The target is RelE from Campylobacterales, the toxin of a bacterial toxin-antitoxin addiction module. The binder is a nanobody, and its site on RelE spans two helical stretches and a neighbouring strand, with a mix of hydrophobic and charged side chains.

The target sequence, which may be a single domain of the protein: MIYELSVKEEVENDLSKLSFSQRLLVFKQFKKIQKSPELGQLLGNKSGLNLSGYRKMYVDKKKIRIVYHIIEERIVVEVVAVGKRNDMEVYKKASERR

The starting nanobody: EVQLVESGGGLVQPGGSLRLSCAASGFTFSTYAMGWFRQAPGQEREFVALIMSKEDIADYSDSARGRFTISRDNAKNTVYLQMNSLKPEDTGVYFCAASSYLFALNPSQFDYWGQGTQVTVSS

Co-folded model of the target and the binder:
Amino acid sequence: MIYELSVKEEVENDLSKLSFSQRLLVFKQFKKIQKSPELGQLLGNKSGLNLSGYRKMYVDKKKIRIVYHIIEERIVVEVVAVGKRNDMEVYKKASERR
Amino acid sequence: EVQLVESGGGLVQPGGSLRLSCAASGFTFSTYAMGWFRQAPGQEREFVALIMSKEDIADYSDSARGRFTISRDNAKNTVYLQMNSLKPEDTGVYFCAASSYLFALNPSQFDYWGQGTQVTVSS
């Protein structure tokens, strides 16, 4: 089954904060997510942030985290946040954008 | 009625440059991602470049990266493709396309298509 990829509007700002080379890696990972969305690591509650049902993948030697979820009834994967791995910012953004 | 009209194609020598334009009407241009695809004779349409709704966020195919620059002017409802260092392999019909998806690389994700403009790179 091939899913359509949707990217939340707020993610455009997330991408603008990355370097050119990091954005290239993120775009390649979007293609992988679209083809095999089940391979992302399932998330749950993260320090009081409810991300149950969401998934993550990494790029750039695990420096950048992509958070997404699968909308099965629409056959869509939706990317909700992209950001640096080294803090909870990407998880906070994803939780707020739910 | 949605229209995408490409222009700027032509014959150019290897190493030359062309600038393609695509004038859009009939939809809210500023909320759509815009892309360029190309098709050589006997081949499928292939992705060349995408620009998201913001002018500074773009993606390119491996063959276009470093040589082509996509840009957009929301005030004029126009998307551009600056093609430098052209090679014979770049020959084909170039199509402008619009997608309501913020990021789209597959032709199936594009809602609207232009009729194309011919680019020929030959000595």
């Amino acid at each position: 089954m091939i899913y359509e990829l949707s990217v939340k509007e707020e993610v455009e700002n997330d991408l603008s904060k990355l370097s050119f080379s990091q954005r290239l890696l993120v775009f390649k990972q979007f293609k992988k997510i679209q083809k095999s969305p089940e391979l992302g690591q399932l998330l749950g509650n993260k320090s009081g942030l409810n991300l149950s049902g969401y998934r993550k993948m990494y790029v750039d030697k695990k420096k950048i985290r992509i958070v997404y979820h699968i909308i099965e009834e629409r056959i869509v994967v939706e990317v909700v946040a992209v950001g640096k791995r080294n803090d909870m910012e990407v998880y906070k953004k994803a939780s707020e954008r739910r | 009625e949605v229209q995408l009209v490409e222009s700027g194609g032509g014959l150019v020598q290897p190493g030359g440059s062309l600038r393609l334009s695509c004038a859009a009407s009939g939809f809210t241009f500023s909320t759509y991602a815009m892309g360029w695809f190309r098709q050589a004779p006997g081949q499928e349409r292939e992705f060349v470049a995408l620009i998201m709704s913001k002018e500074d966020i773009a993606d390119y195919s491996d063959s276009a990266r470093g040589r082509f620059t996509i840009s957009r002017d929301n005030a004029k409802n126009t998307v551009y493709l600056q093609m430098n260092s052209l090679k014979p392999e770049d020959t084909g019909v170039y199509f402008c396309a619009a997608s309501s998806y913020l990021f789209a690389l597959n032709p199936s994700q594009f809602d609207y298509w232009g009729q194309g403009t011919q680019v020929t790179v030959s000595s």

Residues are numbered sequentially along each chain, not by an antibody scheme. Every structure here is a model, and every effect on binding is computed from those models rather than measured. Each candidate is compared with the parent sequence, meaning the best design up to that point.

## Candidate 1: D59R

Introducing D59R into the binder decreases its predicted affinity. In the parent sequence, this CDR2 aspartate rests against the target's F27, but with arginine there the nanobody cannot be placed reliably. The target's K31 is nearby, so a long, positive side chain may be unwelcome.

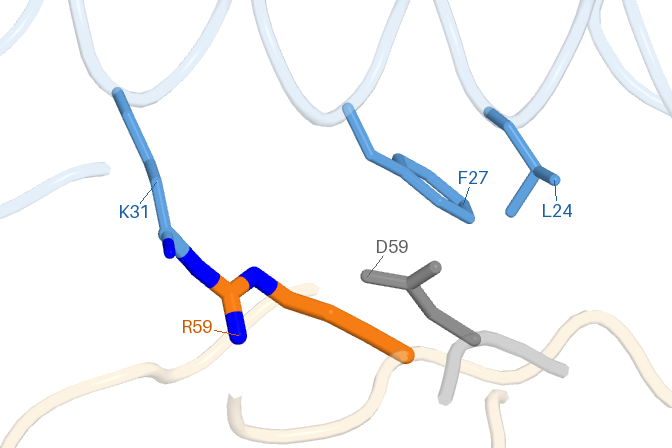
D59R near the target's L24, F27 and K31, with the old side chain in gray, the new one in orange and target residues in blue. In every panel, a dashed line is a polar contact in that particular model; the discussion ignores those that don't recur across predictions.

## Candidate 2: I57S

As a variant of the parent sequence, I57S is predicted to be a weaker binder. I57, also in CDR2, lies against the target's E12, L15 and S16. The serine version has no dependable binding geometry, and a plausible reading is that a small polar group cannot replace isoleucine's hydrophobic surface.

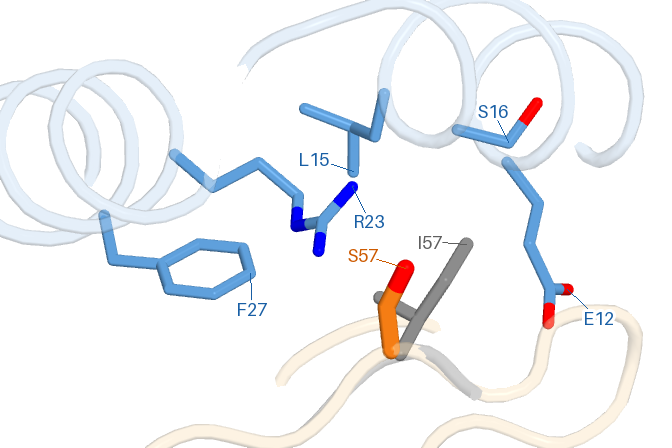
I57S laid onto the parent's pose, with the target's E12, L15, S16, R23 and F27.

## Candidate 3: D59I

The D59I change compromises predicted affinity. Isoleucine might seem a natural partner for the target's F27, which the aspartate touches, yet the modelled complex becomes uncertain. With both a positive and a hydrophobic replacement faring worse, the negative charge itself may matter.

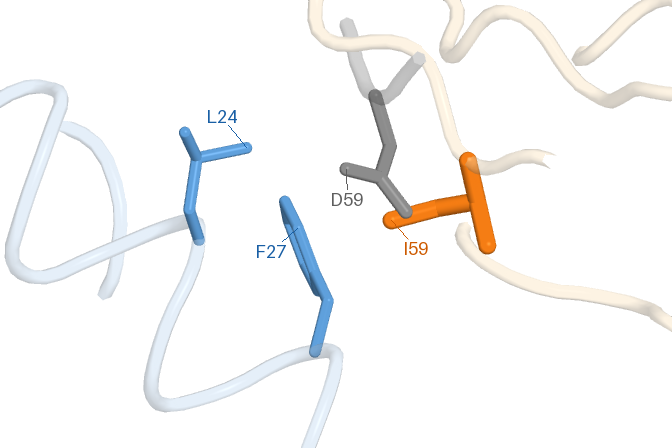
D59I beside the target's L24 and F27.

## Candidate 4: Y101R and L105Y

Carrying Y101R and L105Y in CDR3, the binder is expected to attach less firmly. In the parent sequence, Y101 only grazes the target's E4, L5 and S6, while L105 leans on the target's K31. The variant's placement is too uncertain to read new contacts from, and neither change can be blamed alone.

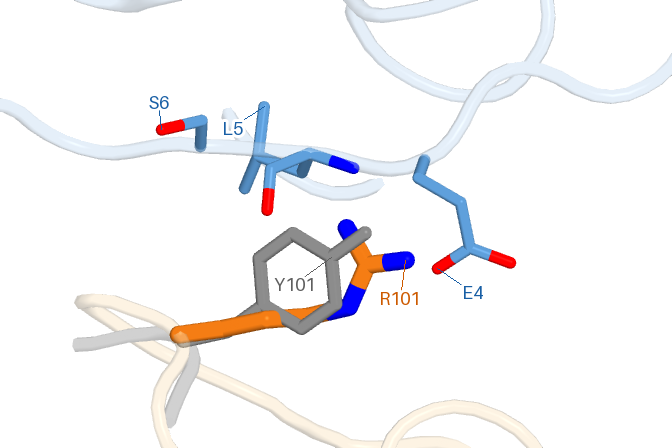
Y101R laid onto the parent's pose, with the target's E4, L5 and S6.

## Candidate 5: F103Y

F103Y makes for a better predicted binder. This CDR3 ring sits among the target's L5, V7, F27 and F30, a hydrophobic patch where strand meets helix, and tyrosine keeps the same neighbours. The contacts do not explain what its added hydroxyl contributes. F103Y is carried forward into the parent sequence.

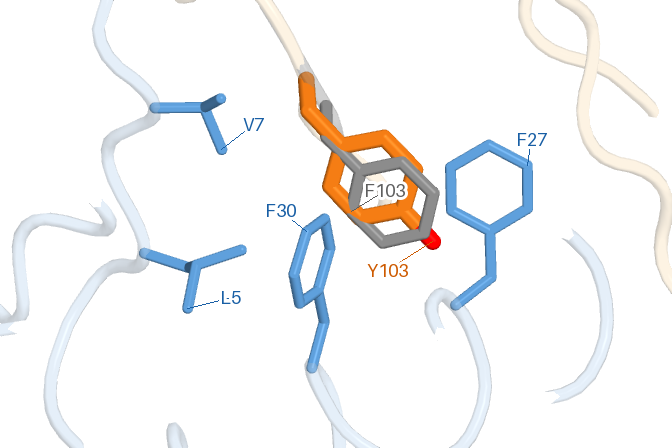
F103Y among the target's L5, V7, F27 and F30.

## Candidate 6: Y103I

Introducing Y103I sharply decreases predicted affinity. Tyrosine spans the target's L5, V7, F27 and F30, whereas the isoleucine variant finds no convincing fit. Hydrophobicity alone seems insufficient, perhaps because a branched aliphatic side chain lacks the reach and flat face of a ring.

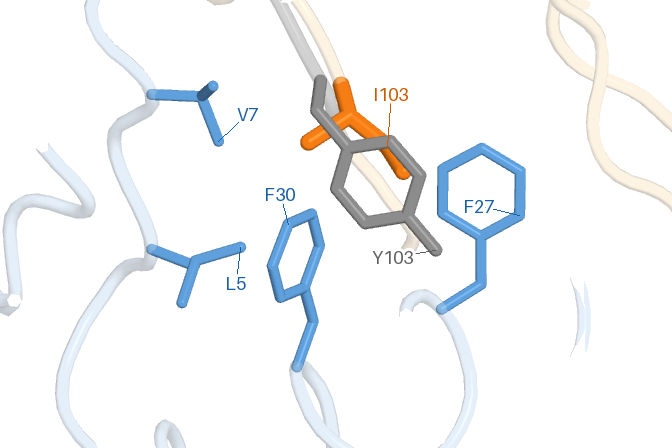
Y103I laid onto the parent's pose, with the target's L5, V7, F27 and F30.

## Candidate 7: Y103V

Against the parent sequence, Y103V is a far weaker predicted binder. Valine is shorter still than isoleucine, and again the model cannot settle on a complex. It probably covers too little of the hydrophobic patch that tyrosine occupies, and Y103 stays.

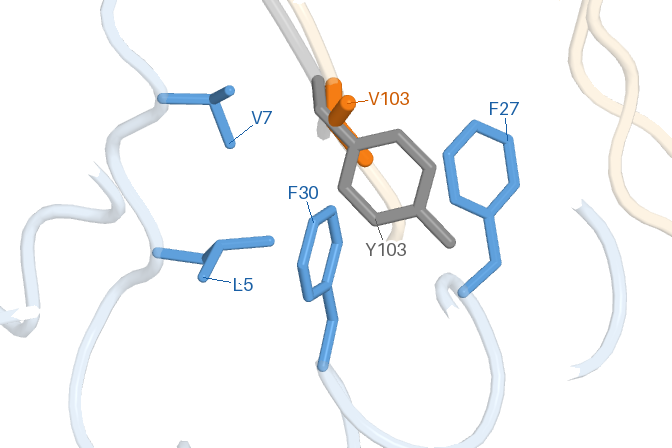
Y103V with the target's L5, V7, F27 and F30.

## Candidate 8: E55T and Y101R

Together, E55T and Y101R greatly boost predicted affinity. In CDR2, E55 touches the target's E12 and S16 and makes a backbone hydrogen bond to E12. Threonine gives up S16 but keeps that bond, adds a side-chain hydrogen bond to E12 and removes a negative charge from beside it. In CDR3, position 101 trades contact with the target's S6 for a salt bridge to its E4. The binder's I57 loses touch with E12.

Both changes plausibly suit these acidic target residues, though the credit cannot be divided. Both join the parent sequence. Y101R also appears in candidate 4, a reminder that a pair's result is no verdict on either member.

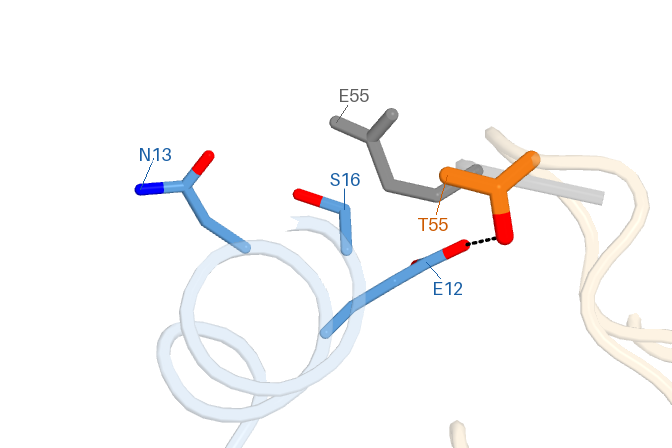
E55T beside the target's E12, N13 and S16.

## Candidate 9: S53M and Y103W

With S53M and Y103W, the binder is expected to attach far less firmly. S53 in CDR2 only brushes the target's E12, while Y103 occupies the hydrophobic patch. No trustworthy arrangement emerges for the variant. Tryptophan may be too bulky for the patch, but the methionine could also be responsible.

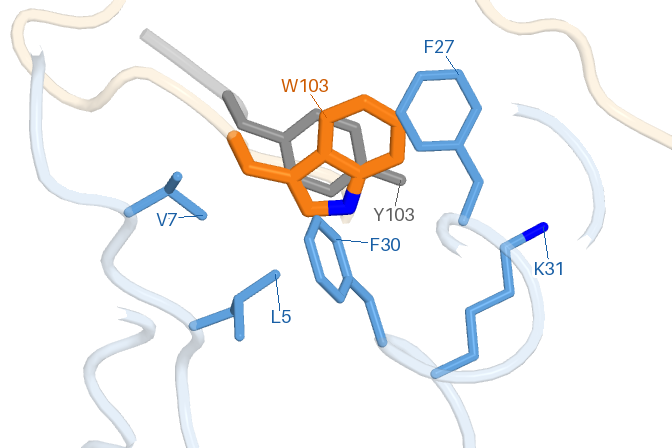
Y103W with the target's L5, V7, F27, F30 and K31.

## Candidate 10: L102W

L102W gives a worse predicted binder. This CDR3 leucine touches the target's V7, E9 and E12. Tryptophan keeps those, reaches V11 and L15, and hydrogen bonds to the target backbone at V7 and K8. Meanwhile, the binder's M52 loses the target's E12, and its I57 loses S16. The larger ring may be gaining its contacts at the expense of CDR2.

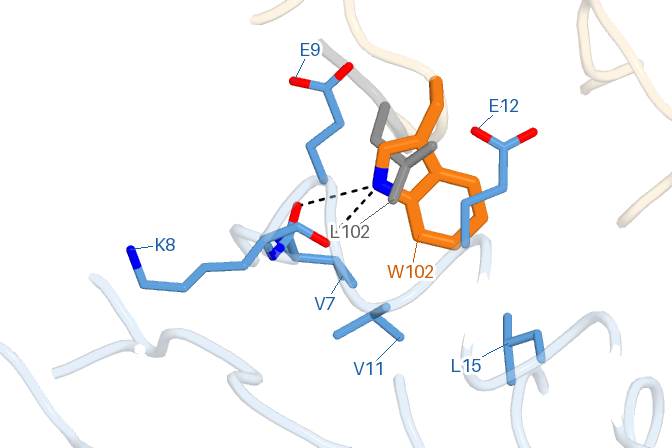
L102W with the target's V7, K8, E9, V11, E12 and L15.

## Candidate 11: D59I and Q109L

Introducing D59I and Q109L greatly decreases predicted affinity. In the current parent sequence, D59 forms a salt bridge with the target's K31, and Q109 in CDR3 hydrogen bonds to the backbone of the target's L5. The replacements still touch the target's F27 and E4, respectively, but neither can make those polar bonds.

The binder also loses R101's salt bridge to E4 and Y103's contact with F27. D59I is unfavorable alone in candidate 3, so it probably contributes, while the share of Q109L is unknown.

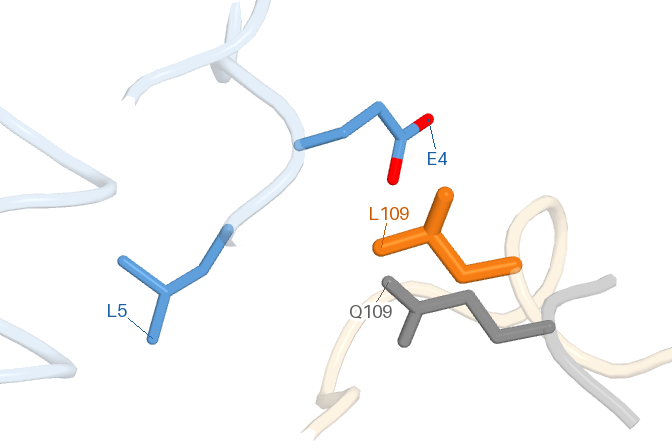
Q109L beside the target's E4 and L5.

## Candidate 12: Y103V

As a variant of the parent sequence that now includes T55 and R101, Y103V is again predicted to bind far more weakly. This time the complex is readable: valine touches the target's L5, V7 and F27 but misses F30, and the binder's Q109 slips away from the target's E4. That supports the idea that position 103 needs enough reach to span the patch.

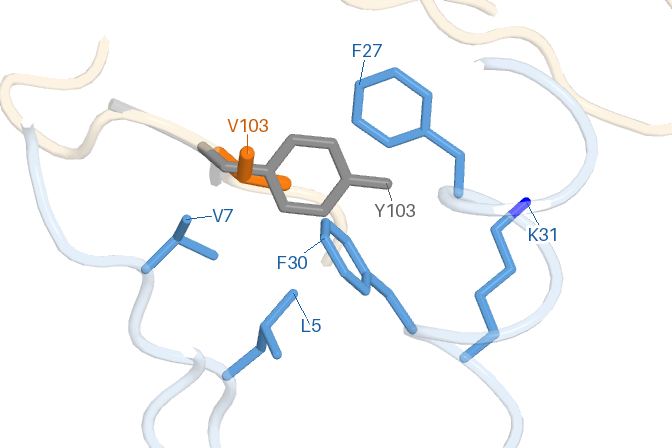
Y103V with the target's L5, V7, F27, F30 and K31.

## Candidate 13: M52R

The M52R change severely compromises predicted affinity. This CDR2 methionine nestles against the target's E12, L15 and F27, and the arginine variant has no well-defined position on the target. Although E12 offers an opposite charge, burying arginine beside leucine and phenylalanine is likely costly.

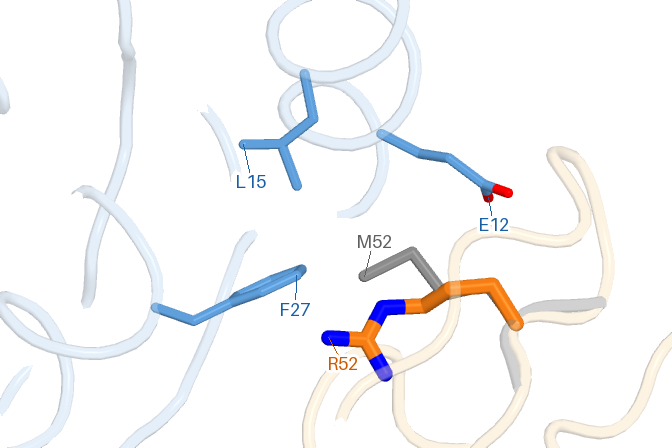
M52R laid onto the parent's pose, with the target's E12, L15 and F27.

## Candidate 14: K54Y

Carrying K54Y, the binder is expected to hold the target much less firmly. K54 in CDR2 lies along the target's E12 and hydrogen bonds to it through the backbone. Tyrosine could in principle keep that bond, but its modelled complex is unreliable. Losing a positive charge near acidic residues may hurt, as may the ring's bulk.

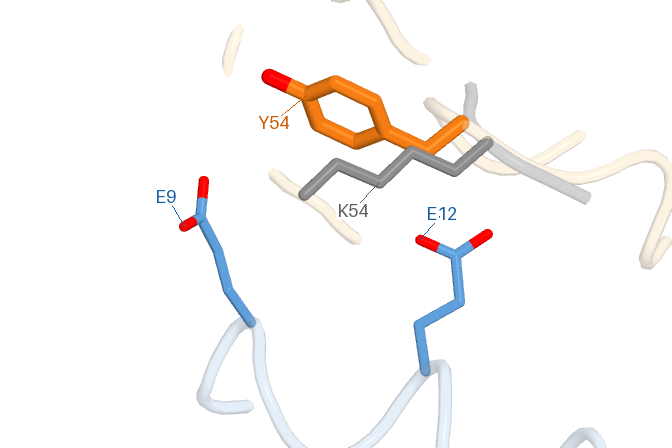
K54Y laid onto the parent's pose, with the target's E9 and E12.

## Candidate 15: S53K

S53K yields a far better predicted binder. Where serine hardly reaches the target's E12, lysine extends along the target's E9, forms a salt bridge with it and makes a backbone hydrogen bond to E12. The binder's L105 loses contact with the target's K31, and its Q109 loses its hold on E4 and L5, but the new interactions appear to outweigh that. S53K enters the parent sequence.

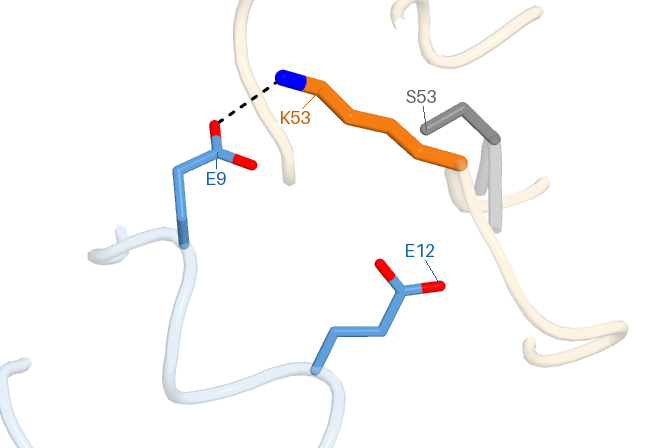
S53K beside the target's E9 and E12.

## Candidate 16: M52L

Introducing M52L leaves predicted affinity about the same. Methionine touches the target's E12, L15 and F27, while leucine retains only E12. Set beside M52R, this suggests that staying nonpolar matters more here than keeping each contact. The parent sequence keeps M52.

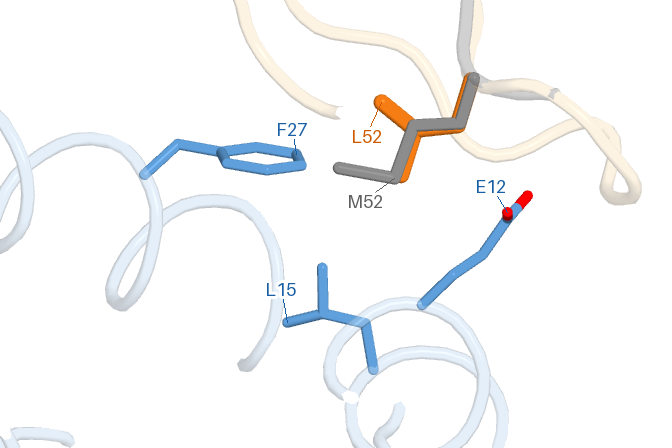
M52L with the target's E12, L15 and F27.

## Candidate 17: I57L

Relative to the parent sequence, I57L is a weaker predicted binder. Isoleucine now meets the target's L15, S16, R23 and F27, and leucine keeps all but F27. The two side chains are the same size, so shape seems to count here, along with the hydrophobic bulk that serine lacks.

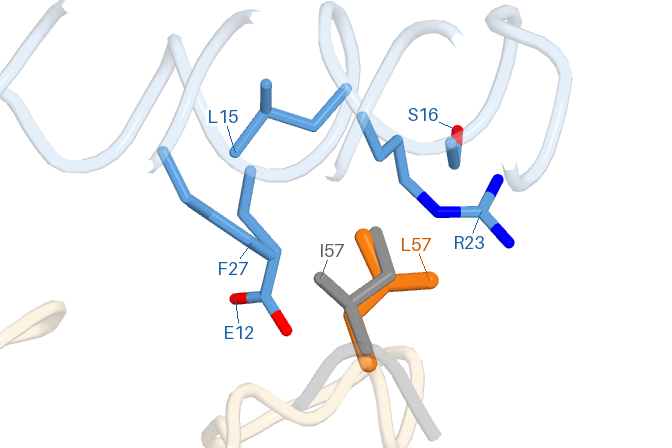
I57L with the target's E12, L15, S16, R23 and F27.

## Candidate 18: Y103S and Q109K

The combination of Y103S and Q109K heavily compromises predicted affinity. Y103 covers the target's hydrophobic patch, whereas Q109 by now only skims the target's E4 and L5. The variant cannot be positioned with any certainty. Earlier candidates make the missing ring the likelier cause, though this pair does not isolate it.

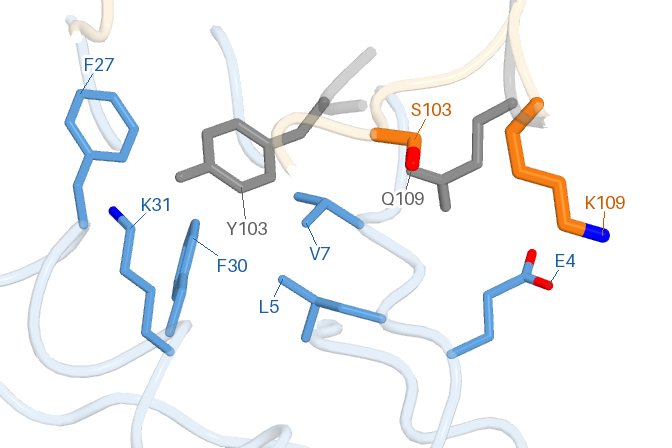
Y103S and Q109K laid onto the parent's pose, with the target's E4, L5, V7, F27, F30 and K31.

## Candidate 19: D56G and F110Y

Carrying D56G and F110Y, the binder is expected to attach about as firmly as before. Neither D56 in CDR2 nor F110 in CDR3 has a lasting contact with the target. Glycine just grazes the target's E12, and tyrosine gains no steady partner.

Elsewhere, the binder's L102, L105 and Q109 pick up contacts with the target's V7, K31 and L5 backbone, respectively, while K53 loses its backbone hydrogen bond to E12. These shifts bring no clear net benefit, and neither change is kept.

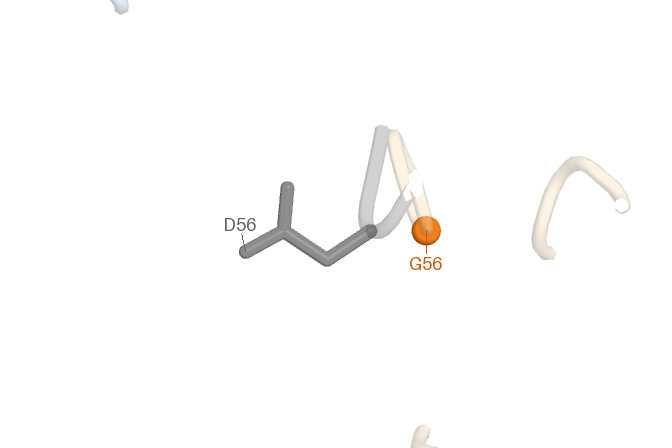
D56G, with no target residue close enough to be drawn.

## What this target wants

The best design in the series is candidate 15, which carries S53K, E55T, Y101R and F103Y. It is predicted to bind far better than the starting nanobody, and its interface is modelled with confidence.

Its sequence: EVQLVESGGGLVQPGGSLRLSCAASGFTFSTYAMGWFRQAPGQEREFVALIMKKTDIADYSDSARGRFTISRDNAKNTVYLQMNSLKPEDTGVYFCAASSRLYALNPSQFDYWGQGTQVTVSS

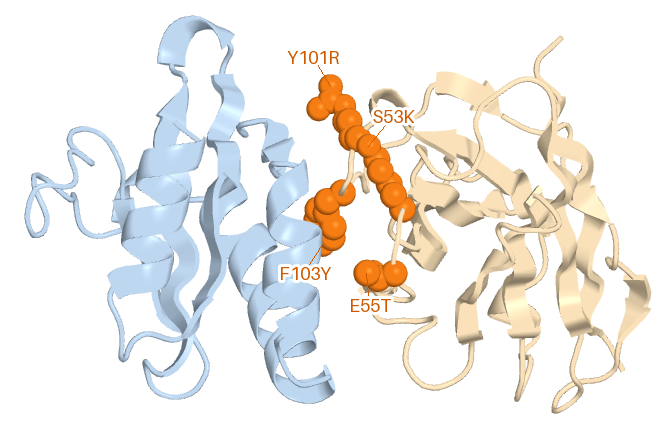
The whole final complex, with the target in pale blue, the binder in pale orange and the side chains that differ from the start as orange spheres.

The predictions favor an aromatic ring at binder position 103, preferably tyrosine, spanning the target's L5, V7, F27 and F30. Around it they favor medium-sized nonpolar side chains: methionine or leucine at 52, isoleucine at 57 and leucine at 102.

They also favor matching the target's charges. The binder's K53 pairs with the target's E9, R101 with E4 and D59 with K31, while the backbone of binder residues 53 to 55 and the T55 hydroxyl hydrogen bond to the target's E12. The benefit of T55 and R101 is seen only as a pair.

The changes to avoid, by these predictions, are smaller nonaromatic residues at 103, arginine at 52, tyrosine at 54, serine or leucine at 57, and loss of the aspartate at 59. Tryptophan at 102 belongs with them, since it touches more of the target and still gives weaker predicted binding.